# Reshaping an antibody interface against an anti-sigma factor antagonist

The binder, an antibody Fv, covered a patch of helices and adjoining loops on an anti-sigma factor antagonist from Tissierellia. This surface mixed hydrophobic side chains with polar and charged ones.

Target sequence: MELKVDLRREEETLFVDLQGDLDINSNKELKEKVNSAQGVKKIIINCENLSYVDSTGLGAFISIYKNIKEKGEGLVIRGLKPHIKKIFLITDLDKVFEIEE

Starting design: VH: QVQLVQSGAEVKKPGSSVKVSCKASGGSLSNVQISWVRQAPGQGLEYLGWIIPDLDLAKYNEKFKGRVTITADKSTSTAYMELSSLRSEDTAVYYCARGRLPRSVLPELDYWGQGTMVTVSS VL: DVVMTQSPLSLPVTLGQPASISCRSSQSLLTFDGNTYLYWFQQRPGQSPRRLIYKVSNRDSGVPDRFSGSGSGTDFTLKISRVEAEDVGVYYCMQSSQVPATFGQGTKLEIK

Predicted structure:
Amino acid sequence: MELKVDLRREEETLFVDLQGDLDINSNKELKEKVNSAQGVKKIIINCENLSYVDSTGLGAFISIYKNIKEKGEGLVIRGLKPHIKKIFLITDLDKVFEIEE
Amino acid sequence: QVQLVQSGAEVKKPGSSVKVSCKASGGSLSNVQISWVRQAPGQGLEYLGWIIPDLDLAKYNEKFKGRVTITADKSTSTAYMELSSLRSEDTAVYYCARGRLPRSVLPELDYWGQGTMVTVSS
Amino acid sequence: DVVMTQSPLSLPVTLGQPASISCRSSQSLLTFDGNTYLYWFQQRPGQSPRRLIYKVSNRDSGVPDRFSGSGSGTDFTLKISRVEAEDVGVYYCMQSSQVPATFGQGTKLEIK
């Protein structure tokens, strides 16, 4: 399923809604769209409709995190499905990212 | 054809460190997970940890906490395992092994390097 | 850590006869995603290990069809339907369902 990336901005906070598969075919688009946003100090990624993440998709989250942590308040990830959250737990990325329900 | 080619045998004294290399010959470290496993003479296999070079992300078996470091250099297509504070019981053949991404970050070990003998003796 | 227990540890077999190796885990290897991350490796004398079976029962490319894997939960089996001379070596099961990955003790297959 193709990845759909919807961006919405409120002041210095960027809201990102993901739907579909974050993988080798889609991770670059996500990185480019989010990392190119100017004046952003906080990013909130809604993963409620994210169906699949592989290692390249994890790379996109890491890239976004590294970019934003130098600028301000950081990255929040919301609504991970259990099977995707497991990947974060196995890699200890749940200790790096702020993960909300 | 992609191969994992490891550095040569090492003889070390107790208390020192060893760094074993694992080069992806004929390929790259993109889209792979590299695991490290050791085998003491006449004994079974013991898992040390892994790295996903694309993510610069490594995880270690807690048994070796503080003594093992796993790294990768994508520009040379080489992964490394360093074991510090060596003891005689660390005498073993050290293997690197690959897992294909991207389906899971759980180790798969679908093919292996030739092994590197590390001997720790006084 | 998950303890993987193999049986037998030594397995002398007559050429052409079947062989069976048991692997038991100290806890279930079924994950919430429905997969069981149980693997079998062969290590011939003087060689690196070679993966034979992934995820319980899937044969790797180039592995002879006389090798088969089965099992679920905590009990797993590797079978060789007709042992050949090149099958001599040590066989290991491994789990990666739980961190850290762990191996069984190994089963040494020998020709009588």

All structures and binding changes here were computed by a model that judged predicted interfaces, and none was measured. H: and L: mark the binder's heavy and light chains, and target residues have no prefix. Numbering runs sequentially along each chain, without an antibody scheme.

At the start, H:W50, H:L57, H:V105 and H:L106 together covered I90, T91 and L93, while H:K59 formed a salt bridge with D92. H:L101 and H:P102 lay against S55 and D54, respectively. Each trial began from the parent sequence, the best design up to that point.

## Trial 1: L:D33->Y

In this binder, L:D33->Y sharply reduced predicted binding. The CDR-L1 aspartate had no stable contact with the target, yet with a bulky, uncharged tyrosine there, the model could not place the binder reliably. The contacts did not explain the loss, and the swap was dropped.

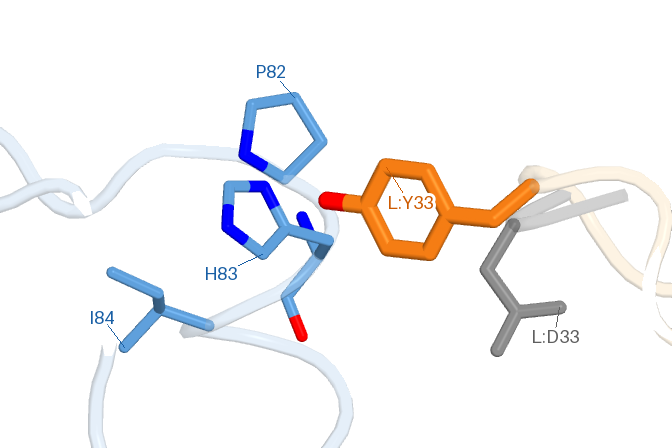
L:D33->Y near P82, H83 and I84, overlaid on the parent's pose, with the old side chain gray, the new one orange and target residues blue. Each close-up shows one of several predicted models, with close polar atoms joined by dashes; a bond that most other predictions lack is treated as absent in the text.

## Trial 2: H:L101->V, H:V105->L and L:L30->V

For H:L101->V, H:V105->L and L:L30->V together, the model expected binding to fall. In CDR-H3, H:L101 had rested on S55 and H:V105 on I90 and T91, while L:L30 in CDR-L1 made no lasting contact. The swaps preserved hydrophobic character but altered shape, and the resulting pose was uncertain. None could be blamed individually, and none was kept.

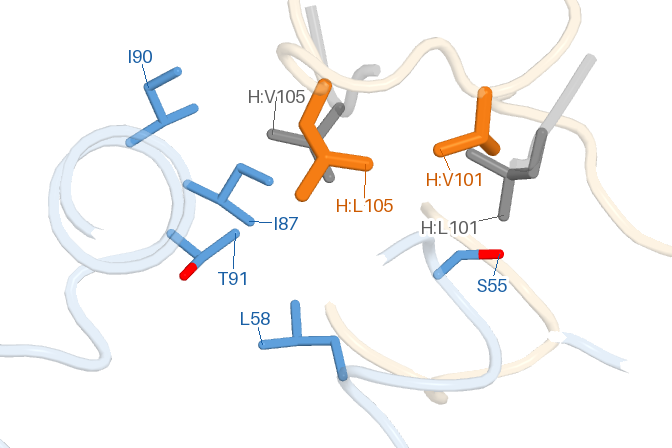
H:V105->L and H:L101->V with S55, L58, I87, I90 and T91.

## Trial 3: H:L106->M and L:S97->D

Think of H:L106->M with L:S97->D as a predicted upgrade to binding. The flexible methionine in CDR-H3 retained leucine's contact with I90 and also reached K86. In CDR-L3, where serine had made no regular contact, aspartate formed a salt bridge with K86 and hydrogen-bonded to it through its own backbone.

Lysine offers both a hydrocarbon stem and a positive tip, so either swap could have helped. Both entered the parent sequence.

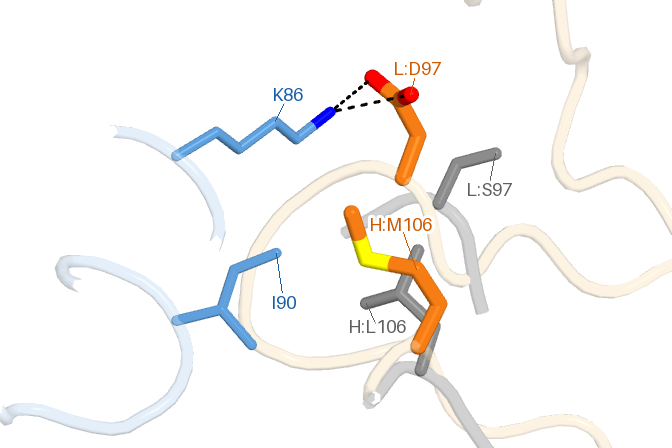
H:L106->M and L:S97->D with K86 and I90.

## Trial 4: H:L57->V

Computed affinity following H:L57->V turned out lower. In the parent sequence, this CDR-H2 leucine touched L93, whereas the shorter valine met T91 instead. Losing a hydrophobic contact between two leucines probably accounted for the cost. H:L57 stayed.

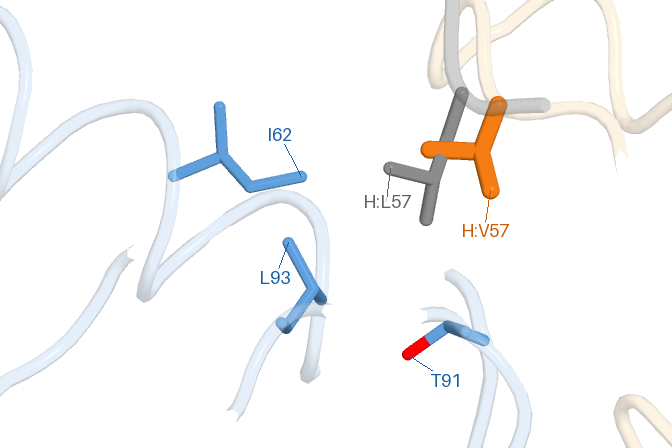
H:L57->V with I62, T91 and L93.

## Trial 5: L:D33->L

L:D33->L: a much worse binder, by prediction. The aspartate now lay against H83, and replacing it with leucine left no dependable pose. Leucine cannot hydrogen-bond through its side chain, which may have mattered beside a histidine, but the cause remained unclear. The parent sequence stood.

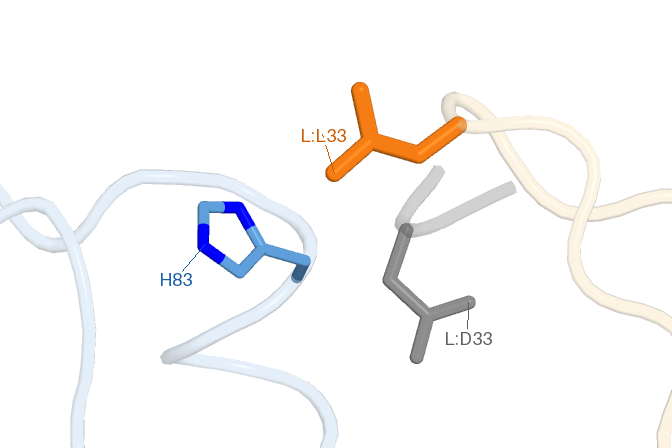
L:D33->L beside H83, overlaid on the parent's pose.

## Trial 6: H:R103->K

Per the model, H:R103->K appeared to be roughly neutral. The CDR-H3 arginine only grazed Y52, and lysine brushed Y52 and D54. One long, positive side chain seemed able to stand in for the other, but with no clear gain, arginine remained.

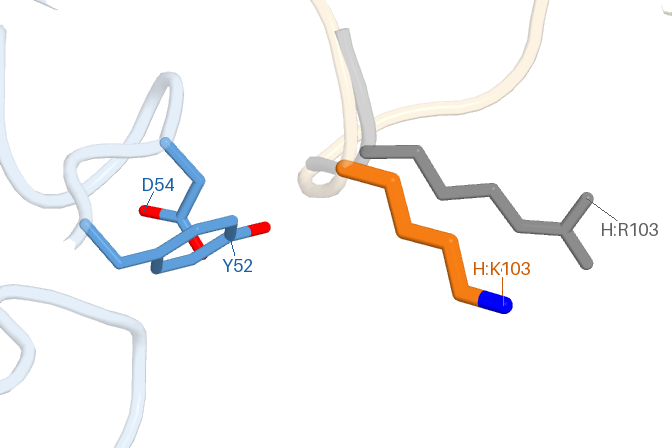
H:R103->K with Y52 and D54.

## Trial 7: H:V105->I

In this binder, H:V105->I boosted predicted binding. Valine had contacted I87, I90 and T91. Isoleucine held on to the first two, gave up T91 and reached S55 and L58.

It has valine's branching next to the backbone plus one more carbon, which probably let it span the two helical stretches more snugly. The swap was carried forward.

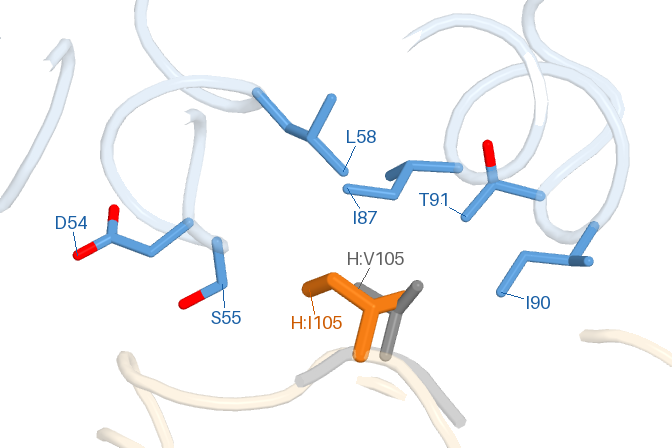
H:V105->I among S55, L58, I87, I90 and T91.

## Trial 8: H:W50->Y, H:K59->D and L:T31->E

For H:W50->Y, H:K59->D and L:T31->E, the model expected binding to fall steeply. In CDR-H2, H:W50 had covered T91 and H:K59 had paired with D92, while L:T31 in CDR-L1 skimmed K86. The variant could not be positioned with confidence.

Turning a salt bridge into two facing negative charges was a plausible cause, although the smaller aromatic ring or the new glutamate could have contributed. All three swaps were discarded.

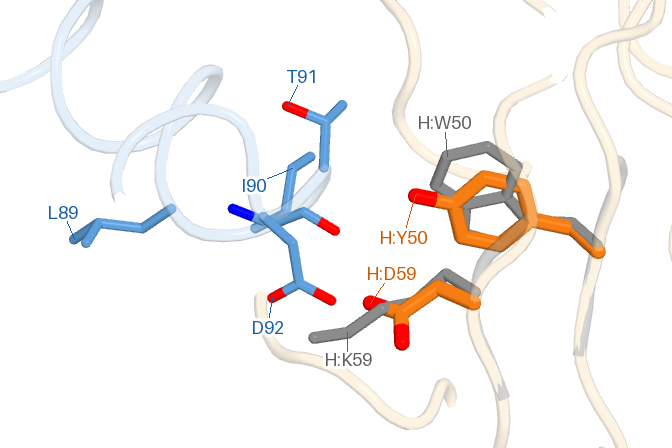
H:K59->D and H:W50->Y with L89, I90, T91 and D92, overlaid on the parent's pose.

## Trial 9: H:R103->Q

Think of H:R103->Q as a large downgrade to modelled binding. By now, the backbone of H:R103 hydrogen-bonded to Y52. Glutamine merely brushed S55, and the binder shifted, losing the hold of H:L101 and H:P102 on D54 and S55.

A new salt bridge from H:D54 to K66 and contacts from H:L55 to Y65 and V96 apparently did not compensate. The swap was rejected.

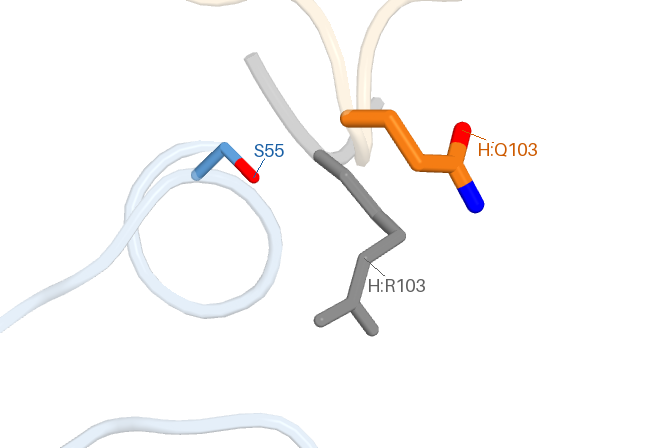
H:R103->Q near S55, with the parent laid onto the variant's pose.

## Trial 10: H:P102->L, H:R103->K and L:D33->E

Predicted affinity following H:P102->L, H:R103->K and L:D33->E turned out far lower. H:P102 had sat against D54 and T56 and shared a backbone hydrogen bond with S55. H:R103 had bonded to Y52, and L:D33 had touched H83. No trustworthy pose emerged for the variant.

Lysine alone had been tolerated earlier, so suspicion fell on the lost proline or the longer acid, though this trial could not separate them. The parent sequence was retained.

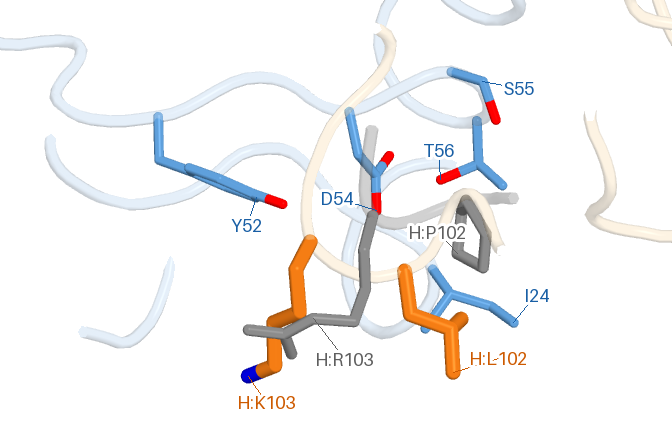
H:P102->L and H:R103->K with Y52, D54, S55 and T56.

## Trial 11: H:R103->L

H:R103->L: a worse binder in the model. The backbone bond to Y52 disappeared, and leucine made only glancing contact with S55 and T56. As with glutamine, the binder moved toward Y65 and K66, while H:L101 and H:P102 let go of D54 and S55. This suggested that the position influenced how the whole loop sat. Leucine was not kept.

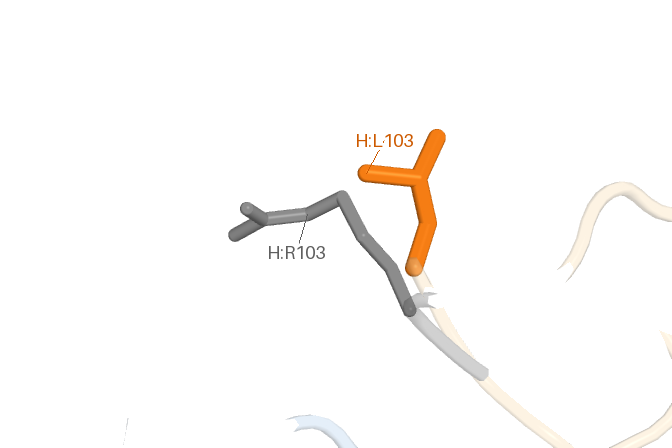
H:R103->L, with the parent laid onto the variant's pose.

## Trial 12: H:L101->S, H:R103->P and L:D33->Y

Per the prediction, H:L101->S, H:R103->P and L:D33->Y together appeared to boost binding. Serine hydrogen-bonded to S55, where leucine had only rested. H:P103 took over from H:P102 both the contact with D54 and the backbone bond to S55. Tyrosine kept aspartate's contact with H83, added Y52 and I87, and hydrogen-bonded to the backbone of V53. Elsewhere, L:F32 gained K86 and H:L55 lost I62.

The same tyrosine had fared badly in trial 1, so its value seemed to depend on its surroundings, perhaps the remodelled CDR-H3. All three swaps joined the parent sequence, with no way to divide the credit.

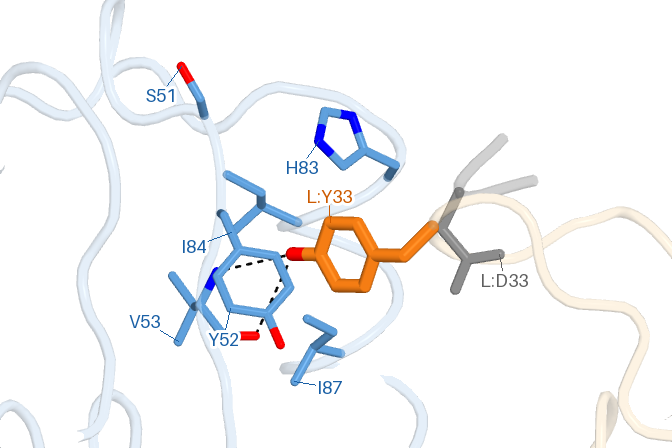
L:D33->Y with Y52, V53, H83 and I87, with the parent laid onto the variant's pose.

## Trial 13: L:Q98->D

In this binder, L:Q98->D improved predicted binding. The CDR-L3 glutamine had hardly reached K86, whereas aspartate formed a salt bridge with it. L:T31 also settled against K86, and L:D97 lost both its bonds to that lysine.

The salt bridge had thus moved to a neighboring position, possibly one with better geometry. The swap was adopted.

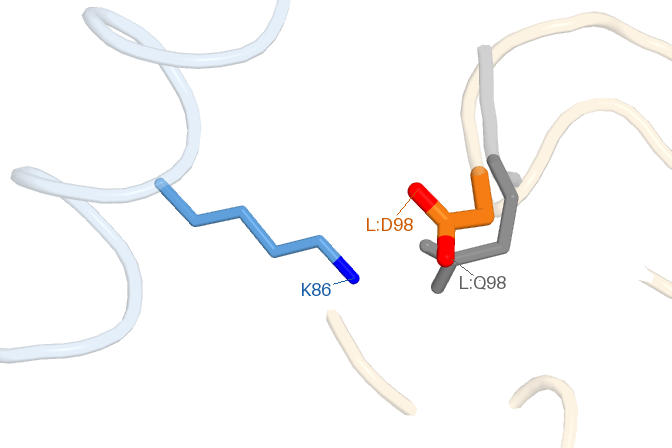
L:Q98->D beside K86.

## Trial 14: H:P102->D and L:T31->D

For H:P102->D with L:T31->D, the model expected binding to fall. Proline's packing against T56 gave way to faint contacts with I24, S55 and T56. L:D31 lost threonine's contact with K86 despite having a complementary charge, and L:F32 came away from K86 and I87. Looser packing may explain the decline, and neither swap was kept.

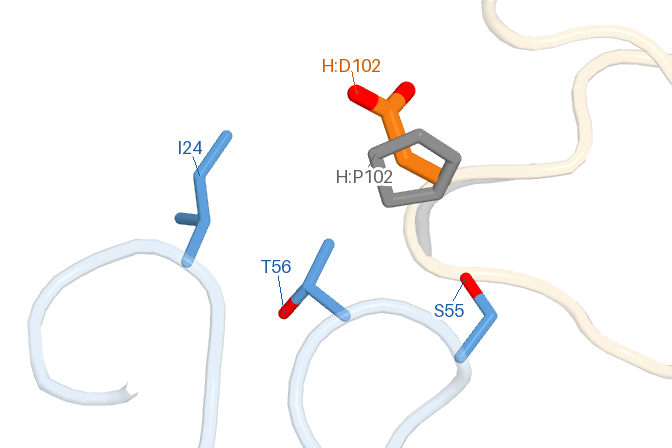
H:P102->D with I24, S55 and T56.

## Trial 15: H:P102->N

Think of H:P102->N as a major downgrade to expected binding. Asparagine still lay against T56, but H:S101 now bonded to S55 through its backbone, H:I105 traded D54 for I90, and L:F32 lost K86.

These modest rearrangements hardly explained so large a drop. Proline's ring restricts the backbone and may have been holding the loop in shape. It stayed in the parent sequence.

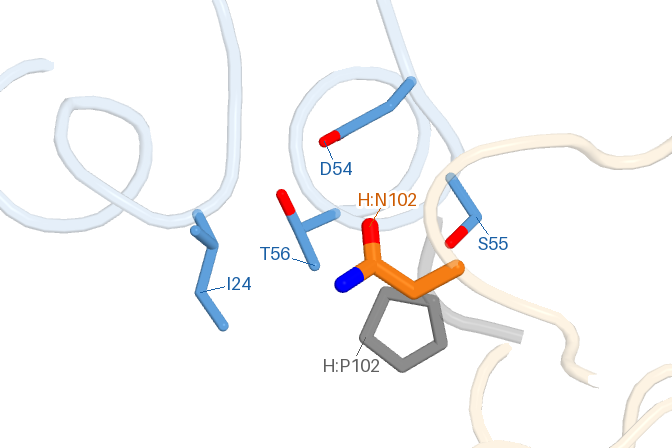
H:P102->N with I24, D54, S55 and T56.

## Trial 16: H:P102->D

Modelled affinity following H:P102->D alone turned out far lower. In place of proline's firm contact with T56, aspartate only skirted I24, D54, S55 and T56, and the K86 salt bridge passed back from L:D98 to L:D97.

Repulsion from D54 was possible, but neutral asparagine had also done poorly, so lost rigidity fitted both results better. The milder fall in trial 14 hinted that L:T31->D had softened the damage, for reasons the contacts did not reveal. Proline was retained.

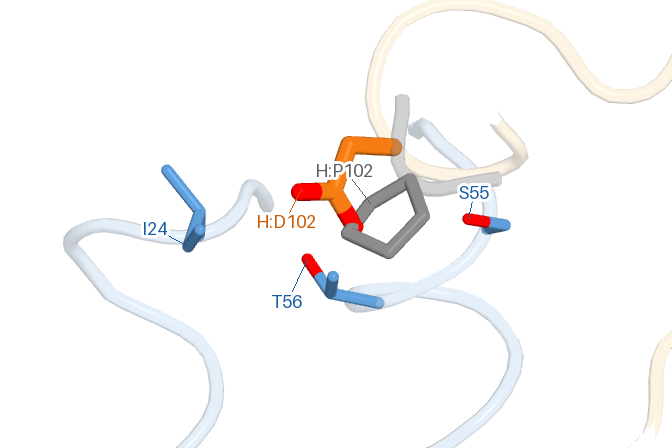
H:P102->D with I24, S55 and T56.

## Trial 17: H:S101->L

H:S101->L: a far worse binder, as computed. Restoring the original leucine removed the hydrogen bond to S55 and left this position without a stable contact. The binder shifted toward K66, pulling H:L57 off T91 and L93 and H:P102 off T56.

This swap isolated one member of the trio from trial 12, and it suggested that the remodelled loop relied on a small, polar side chain here. Serine stayed.

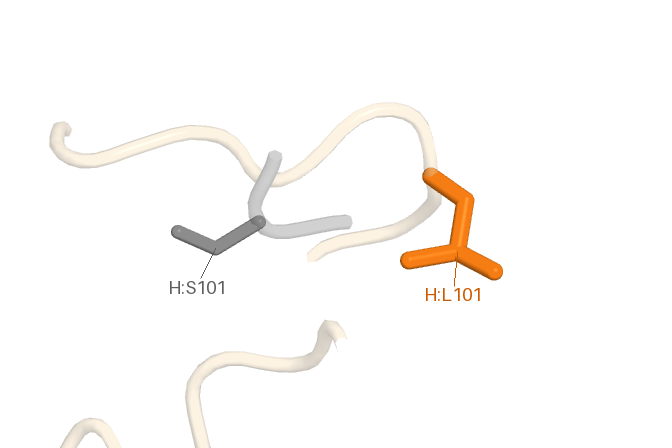
H:S101->L, with the parent laid onto the variant's pose.

## What this target wants from a binder

The best design came from trial 13 and was predicted to bind far better than the start, with a confidently modelled interface. It carried H:L101->S, H:R103->P, H:V105->I, H:L106->M, L:D33->Y, L:S97->D and L:Q98->D.

Final design: VH: QVQLVQSGAEVKKPGSSVKVSCKASGGSLSNVQISWVRQAPGQGLEYLGWIIPDLDLAKYNEKFKGRVTITADKSTSTAYMELSSLRSEDTAVYYCARGRSPPSIMPELDYWGQGTMVTVSS VL: DVVMTQSPLSLPVTLGQPASISCRSSQSLLTFYGNTYLYWFQQRPGQSPRRLIYKVSNRDSGVPDRFSGSGSGTDFTLKISRVEAEDVGVYYCMQSDDVPATFGQGTKLEIK

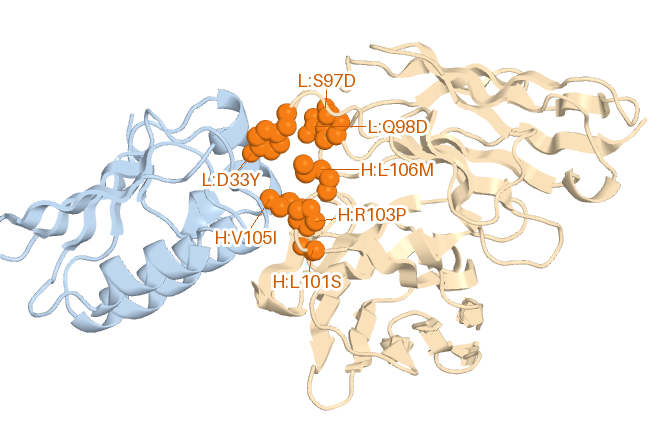
The final complex, with the target pale blue, the binder pale orange and side chains that differ from the start as orange spheres.

Against D54, S55 and T56, the predictions favored a small hydrogen-bonding residue followed by two rigid ones: H:S101, H:P102 and H:P103. Over L58, I87, I90 and L93, they favored hydrophobic side chains with enough reach, supplied by H:I105, H:M106 and H:L57, alongside the aromatic H:W50 on T91. The preferred design also met charge with opposite charge, placing L:D98 at K86 and H:K59 at D92. L:Y33 offered a ring to Y52, H83 and I87 and a hydrogen bond to V53, but was favored only in company with other swaps.

The predictions argued against replacing H:P102, shortening H:L57 or returning leucine to H:101 in the remodelled loop. In earlier parent sequences, they also disfavored glutamine or leucine at H:103 and leucine at L:33. An acid facing D92 looked risky too, although it was never tried alone.